# Designing a minibinder for a Micrococcaceae FMN-binding protein

A phenylalanine presents its ring from a helix of the target, a pyridoxamine 5'-phosphate oxidase-like FMN-binding protein from Micrococcaceae. A 64-residue helical minibinder starts out draped over this ring and a nearby methionine. Every structure and binding effect described here is predicted by computation, not measured.

Target: MANEEVHKVIEMINDVRIGMFTTHGKDGLLSRPLTVMDVEEDGDMWFFSPADSEIVREVKTHGEVNVAFAGNKKWVSVSGRGTVVYEVEKKRELWNSMVETFAPEGPDSLATVLLHVESESAEYWENPGGAATLVASWIKQKVTGKGAAPGDSNTVEL

Starting binder: SLLEKFFELNKLFAEENGIKDISYLFDKKGKSESERKELAAKLRAFYESYGVDLKEFFRVLFGR

Computed backbone of the complex, before any changes:
């Protein structure tokens, strides 16, 4: 059910790449641009950030996040849960010339960490040309682990 | 704006180096670690040659 929708979301995110990452700040919601490094087949996203940044501090305090992407005639709003990831092997996997440009200390340094967004749902809009705007939504099916129950997924028509 | 300057300089860098666009810098395929570091150093020098404060760009791209 969700495969076509998540593939569309992934395609749109990869096309835009820079999203407005929204966190809970001390006095309300805060947003800033942040470049997505990788989008997984299940819609989860990876970002790099300085270890001492406000965004890292805010994610650690309150994991509820949104990442919105706005491109040419396309818009995506992804809601999910953020965590800070310190694993050097994952940093090495995602490390590239663009990150190296701004973080020459490399992936082994503690100065740069990962943000992982477990994407839970998305809404997206696209104008394929002509007068109509496509509007759709996606809800990721929850996977049961210890202490969690399976959730149903639905396609929501807006 | 900083984003507009970022996109403008990235376009110029790509043209100057025969690269389709800046997404080449995000792609690891066909590049050794040494080649990726060399490319990063080249881009860094390019930004600096235009008087860019790298901390400002970093803040915009990778969080404040």
């Amino acid at each position: 059910m969700a495969n076509e929708e998540v593939h569309k979301v992934i395609e749109m995110i990869n096309d835009v790449r820079i999203g407005m990452f929204t966190t809970h700040g001390k006095d309300g919601l805060l947003s800033r641009p942040l470049t997505v490094m990788d989008v997984e087949e299940d819609g989860d996203m990876w970002f790099f950030s300085p270890a001492d940044s406000e965004i890292v501090r805010e994610v650690k305090t309150h994991g509820e996040v949104n990442v919105a992407f706005a491109g040419n005639k396309k818009w995506v709003s992804v809601s999910g849960r953020g965590t800070v990831v310190y694993e050097v092997e994952k940093k090495r996997e995602l490390w590239n010339s663009m990150v190296e440009t701004f973080a020459p200390e490399g992936p082994d340094s503690l100065a740069t960490v990962l943000l992982h967004v477990e994407s839970e749902s998305a809404e997206y809009w696209e104008n394929p040309g002509g007068a109509a705007t496509l509007v759709a939504s996606w809800i990721k099916q929850k996977v049961t682990g210890k202490g969690a129950a399976p959730g149903d997924s639905n396609t929501v028509e807006l | 704006s900083l984003l507009e300057k970022f996109f403008e300089l990235n376009k110029l860098f790509a043209e100057e180096n025969g690269i389709k666009d800046i997404s080449y810098l995000f792609d690891k395929k066909g590049k050794s670690e040494s080649e990726r570091k060399e490319l990063a150093a080249k881009l860094r020098a390019f930004y600096e040659s235009y008087g860019v404060d790298l901390k400002e760009f970093f803040r915009v791209l990778f969080g404040r």

Each round makes swaps in the incumbent, the best binder so far, and they carry forward only if the variant ranks better.

1. What does R44L/L61N/R64F do, when binder R44 hydrogen-bonds to the target backbone at E100 and T101, L61 covers target M98 and F102, and R64 shares a backbone bond with target E54? It ranks far worse. No reliable pose emerges, so contacts cannot explain the result.

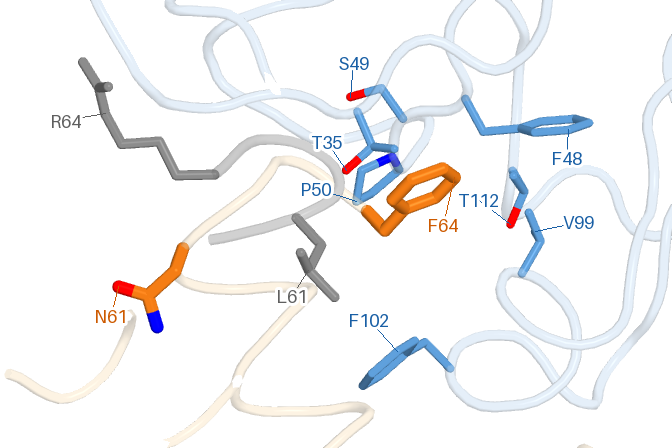
R64F and L61N are laid onto the earlier pose near target T35, F48 and F102, with old side chains gray, new ones orange and target residues blue. Throughout, dashed lines are the polar contacts of just the one model drawn; the description keeps to bonds found in a majority of the models.

2. Binder L25 lies against target S97 and M98, while V60 grazes target P33 and L34, so how does L25F/V60L fare? It ranks better and becomes the incumbent. F25 keeps the old contacts, L60 settles against target P33, and binder R64 gains a salt bridge to target E54. Leucine's longer reach may be what helps, though neither swap is tested alone.

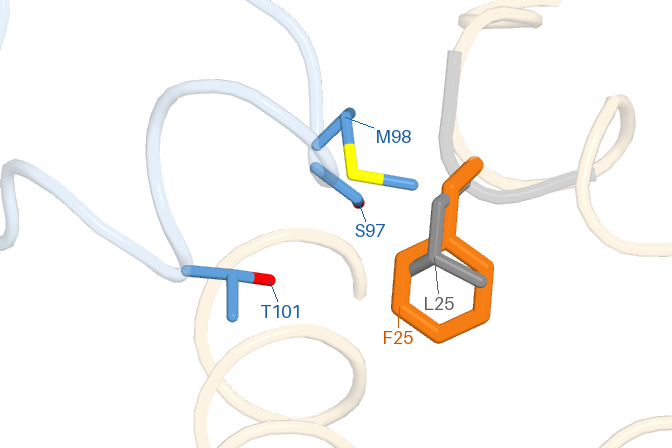
L25F is shown with target S97, M98 and T101.

3. What follows from Y24V/K28H/F62L, where Y24 has no lasting contact, K28 bonds to the target backbone at R92, E93 and W95, and F62 nestles among target M37, F48, V99 and F102? The ranking hardly moves, and the incumbent stays. H28 meets target E93 and L94, while L62 retains target F48 and a backbone bond to S49. Binder K37 gains a salt bridge to target E100, perhaps offsetting the lost contacts.

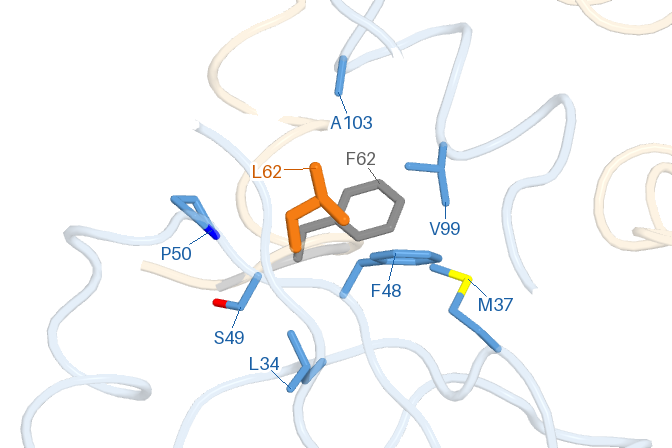
F62L appears among target M37, F48, S49 and V99.

4. How about F6V/R36E/F62L, which alters that same F62 along with F6, brushing target I18, and R36, whose backbone bonds to target S97? This set is computed to be strongly unfavorable. V6 makes no stable contact, E36 meets target N96, and L62 shifts to target L34 and P50. Since the previous round tolerates F62L, suspicion falls on the other swaps, especially a negative charge near target E100.

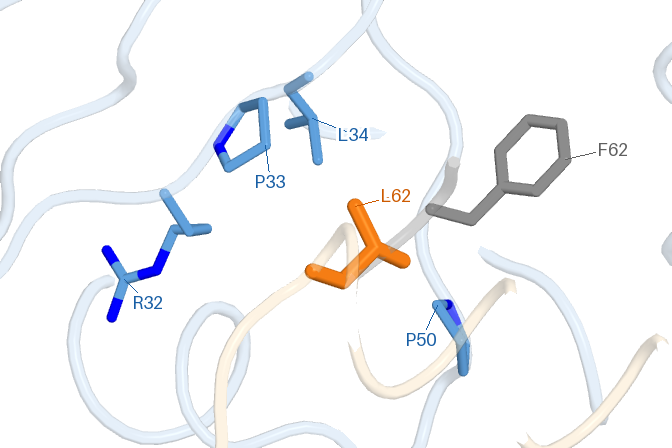
F62L is drawn with target L34 and P50, the old binder overlaid on the new pose.

5. With binder R36 and L39 touching target S97, and L54 touching target F102, what comes of R36A/L39G/L54M? It is predicted to diminish binding sharply. A36 keeps the backbone bond and M54 still reaches target F102, but G39 loses its contact. Glycine removes a side chain and tends to loosen helices, either of which could contribute.

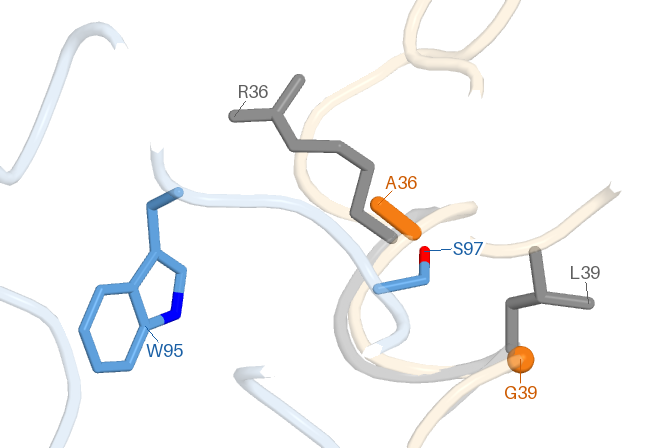
R36A and L39G are shown beside target W95 and S97.

6. Where does R44H/F58Y/F62H land, given that R44 bonds to target E100 and T101, F58 rests on target P50 and F102, and F62 occupies the patch around target F48? Far worse than the incumbent is how it ranks. H44 keeps only the bond to target T101, Y58 keeps its partners, and H62 moves toward target S53 and E54. A polar ring probably suits the oily patch poorly.

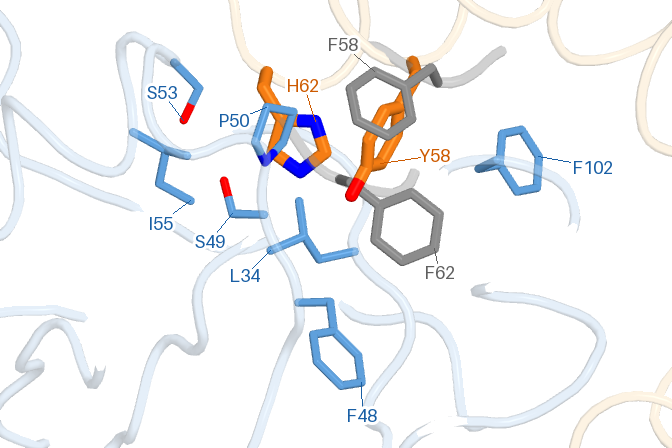
F62H and F58Y appear with target F48, P50, S53 and F102, the old binder overlaid on the new pose.

7. What happens under K28F/F58Y/L60N, which replaces the lysine bonded to the target backbone, the ring on target P50 and F102, and the leucine on target P33? The variant ranks worse. F28 moves to target R17 and M37, and N60 loses its hold, although Y58 adds a hydrogen bond to target T112. That gain apparently cannot cover the losses.

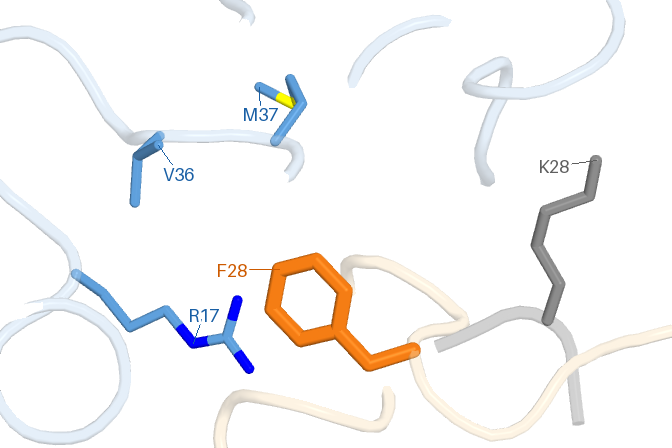
K28F is shown with target R17, V36 and M37, the old binder overlaid on the new pose.

8. Binder K37 touches target E100, R59 skims target P33, and L60 rests on that proline, so what does K37N/R59V/L60A bring? It is computed to be unfavorable. N37 and V59 behave much like their predecessors, but A60 scarcely reaches the proline. This suggests that position 60 benefits from a longer nonpolar side chain, though two positive charges also disappear.

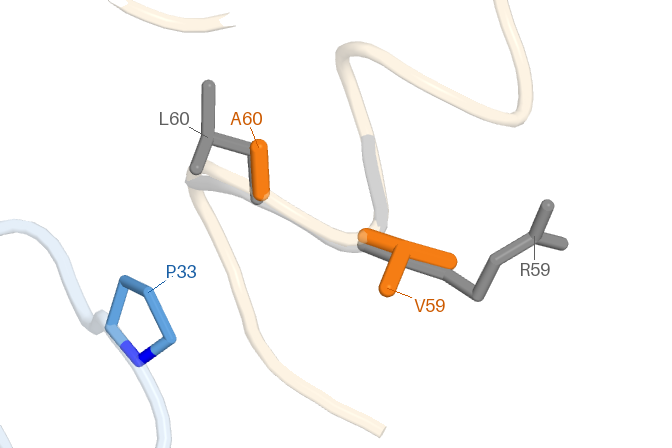
L60A and R59V are drawn beside target P33.

9. How does F25K/L54Y compare, when F25 contacts and shares backbone bonds with target S97 and M98, and L54 touches target F102? It ranks much worse. Y54 adds target P104, but K25 loses its backbone bonds and makes only glancing contacts. A charged lysine is probably a poor partner for the target's methionine.

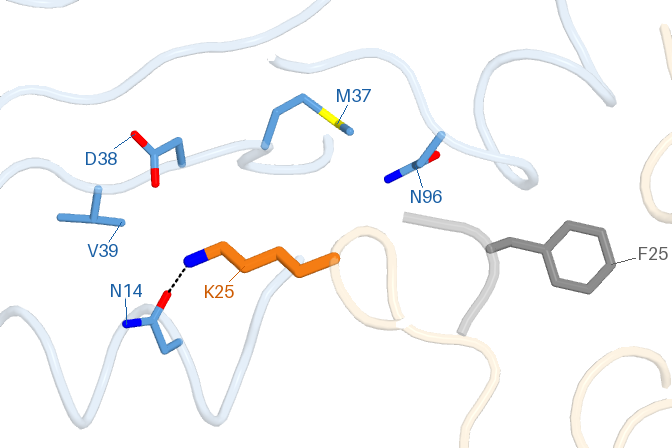
F25K appears near target N14, M37, D38 and N96, the old binder overlaid on the new pose.

10. What of F26L/A40T/L54I, where F26 spans target R17, T35, M37 and M98, A40 sits against target E100 and T101, and L54 meets target F102? These swaps are predicted to diminish binding greatly, and they leave no trustworthy pose. Losing a broad ring or crowding the alanine's space could matter, but both are guesses.

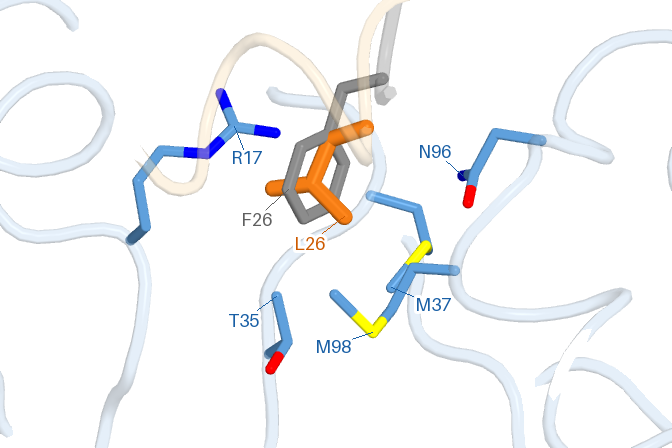
F26L is shown with target R17, T35, M37 and M98.

11. With K28 bonded to the target backbone, L61 on target I18 and F102, and F62 around target F48, what does K28Y/L61V/F62L do? It is predicted to boost binding and takes over as incumbent. Y28 hydrogen-bonds to target D38 and lies along E93 and L94, V61 covers target M98 and F102, and L62 touches target F48 and F102. Tyrosine's pairing of a ring with a hydrogen-bond donor plausibly helps, but the credit belongs to the set.

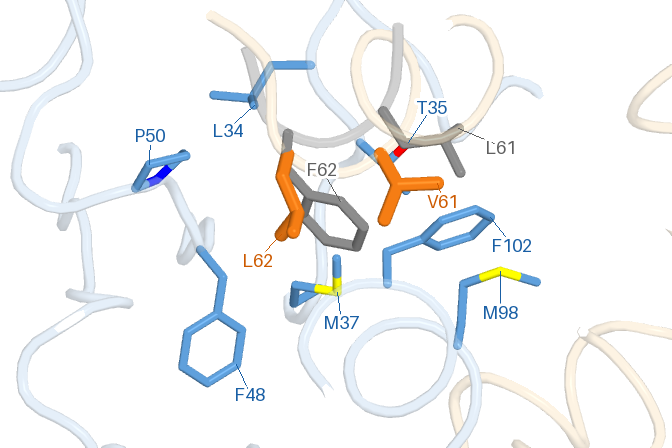
F62L and L61V appear among target T35, F48, M98 and F102.

12. Binder R36 now lies along target W95, N96 and S97, and both it and K37 form salt bridges to target E100, so how does R36E/K37R fare? The pair is computed to be highly unfavorable. E36 touches only target N96, R37 just grazes target S97, and both bridges vanish. As in round 4, repulsion from the target's glutamate is a likely cause.

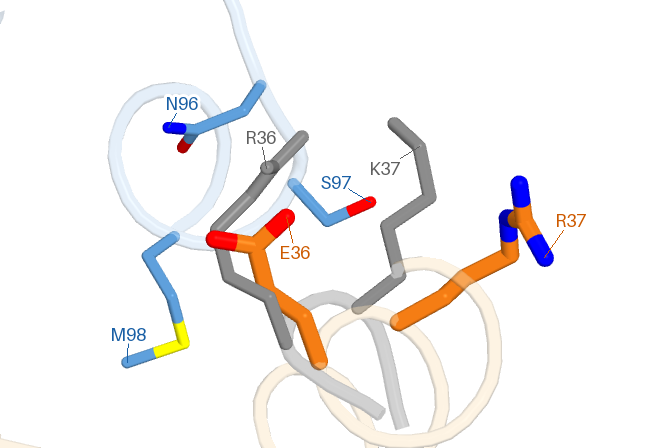
R36E and K37R are drawn with target N96, S97 and M98, the old binder overlaid on the new pose.

13. What results from Y28K/L60E/L62F, when Y28 bonds to target D38, L60 touches target I18 and P33 and bonds through its backbone to T35, and L62 meets target F48 and F102? The design ranks far worse. K28 and F62 recover their earlier contacts, while E60 loses the backbone bonds and only skims the proline. Because both restored residues served in earlier incumbents, glutamate on a nonpolar surface is the leading suspect.

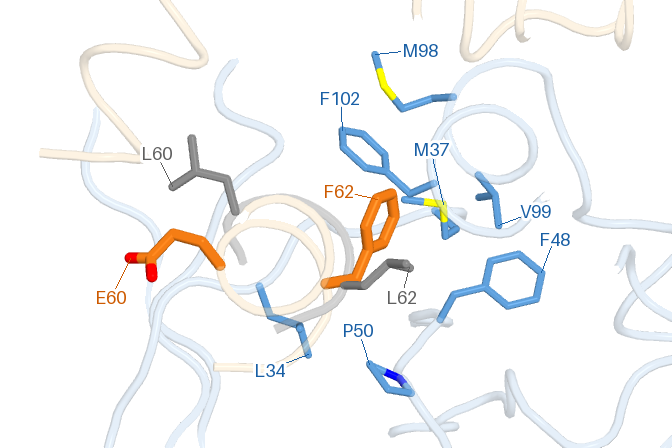
L62F and L60E are shown with target M37, F48, V99 and F102.

14. F25 sits on target M98, Y50 has no lasting target partner, and F58 covers target P50 and F102, so where does F25L/Y50Q/F58R rank? It ranks better, making it the incumbent. L25 keeps its contact and backbone bond with target M98, Q50 stays unengaged, and R58 leans on target F102. Binder L62 picks up target P50, and F26 gains a backbone bond to target N96. These adjustments may help, but the contacts offer no clear explanation.

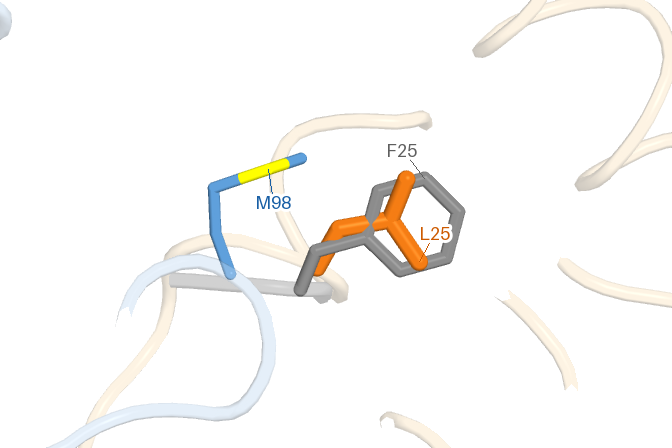
F25L is drawn beside target M98.

15. What does F7Y/A14V/R64Q change, given F7 on target R17 and I18, A14 without a stable contact, and R64 sharing a backbone bond with target I55? It is computed to be about neutral and is not kept. Y7 and Q64 bond to the target backbone at V16 and E54 respectively, while V14 remains unengaged. The new bonds may merely balance contacts lost by binder F26 and L62.

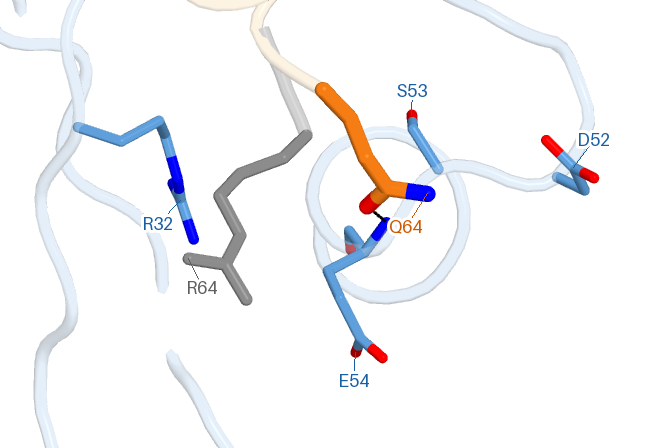
R64Q appears with target R32, D52, S53 and E54.

16. How does Y28H/L62F fare, with Y28 bonded to target D38 and L62 against target F48, P50 and F102? Predicted binding is essentially unchanged, so the incumbent remains. H28 preserves the bond to the aspartate, and F62 adds target V99 and A103 but gives up the backbone bond to S49. Both positions seem to accept alternatives of similar chemistry.

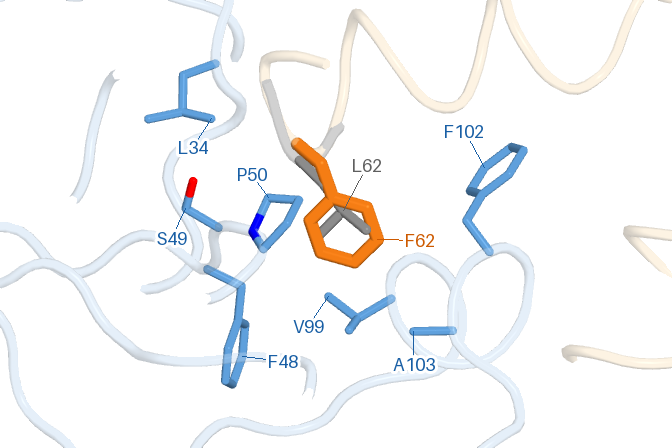
L62F is shown among target F48, P50, V99, F102 and A103.

17. What about L3I/F7Y/R64Q, which changes the unengaged L3 along with F7, on target R17 and I18, and R64, bonded to target I55? It ranks about level and is set aside. I3 reaches target I18, while Y7 and Q64 repeat their round 15 bonds with the same losses elsewhere. The extra contact appears to add little.

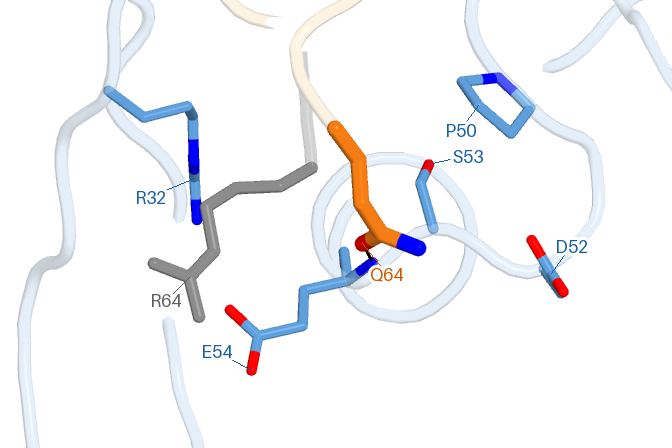
R64Q is drawn near target P50, S53 and E54.

18. When L60 holds target P33 and T35, V61 covers target M98 and F102, and R64 bonds to target I55, what does L60S/V61Y/R64H do? It is predicted to diminish binding severely, and no dependable pose is found. Serine may offer too little nonpolar surface and tyrosine too much bulk, but there are no contacts to confirm either idea.

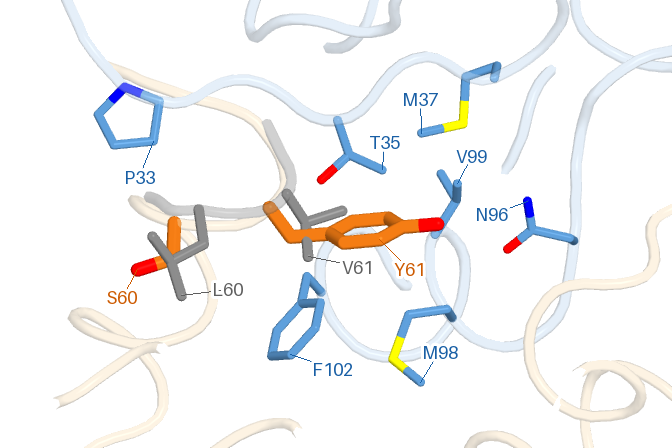
V61Y and L60S appear with target P33, T35, M98 and F102.

The best design is the incumbent from round 14, which ranks far better than the start and has a confidently predicted interface. It carries K28Y/Y50Q/F58R/V60L/L61V/F62L, with position 25 back at leucine.

Final binder: SLLEKFFELNKLFAEENGIKDISYLFDYKGKSESERKELAAKLRAFYESQGVDLKEFRRLVLGR

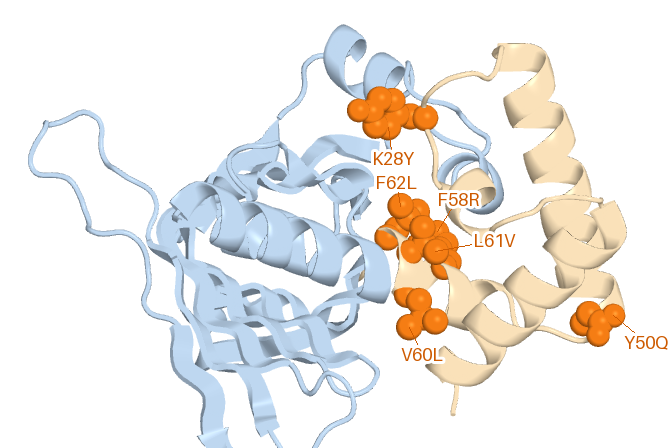
The final complex shows the target in pale blue and the binder in pale orange, with side chains that differ from the start as orange spheres.

The predictions favor a nonpolar cover over target M98 and F102. Binder F6, L25, F26 and L43 surround the methionine, Y47, F57 and L62 meet the phenylalanine, and V61 spans both. Leucine or phenylalanine suits binder positions 25 and 62, valine or leucine suits 61, and leucine is favored at 60, beside target P33 and T35. At the polar edges, the predictions favor a hydrogen-bonding ring at binder 28 facing target D38, and a positive side chain at 36 near target E100.

Because the swaps come in groups, the warnings are inferences. The predictions argue against glutamate at binder 36, lysine at 25, glycine at 39, histidine at 62, small or polar residues at 60, and polar or bulky ones at 61. They also favor leaving binder F26, A40 and R44 in place, since every set that alters one of them ranks far worse.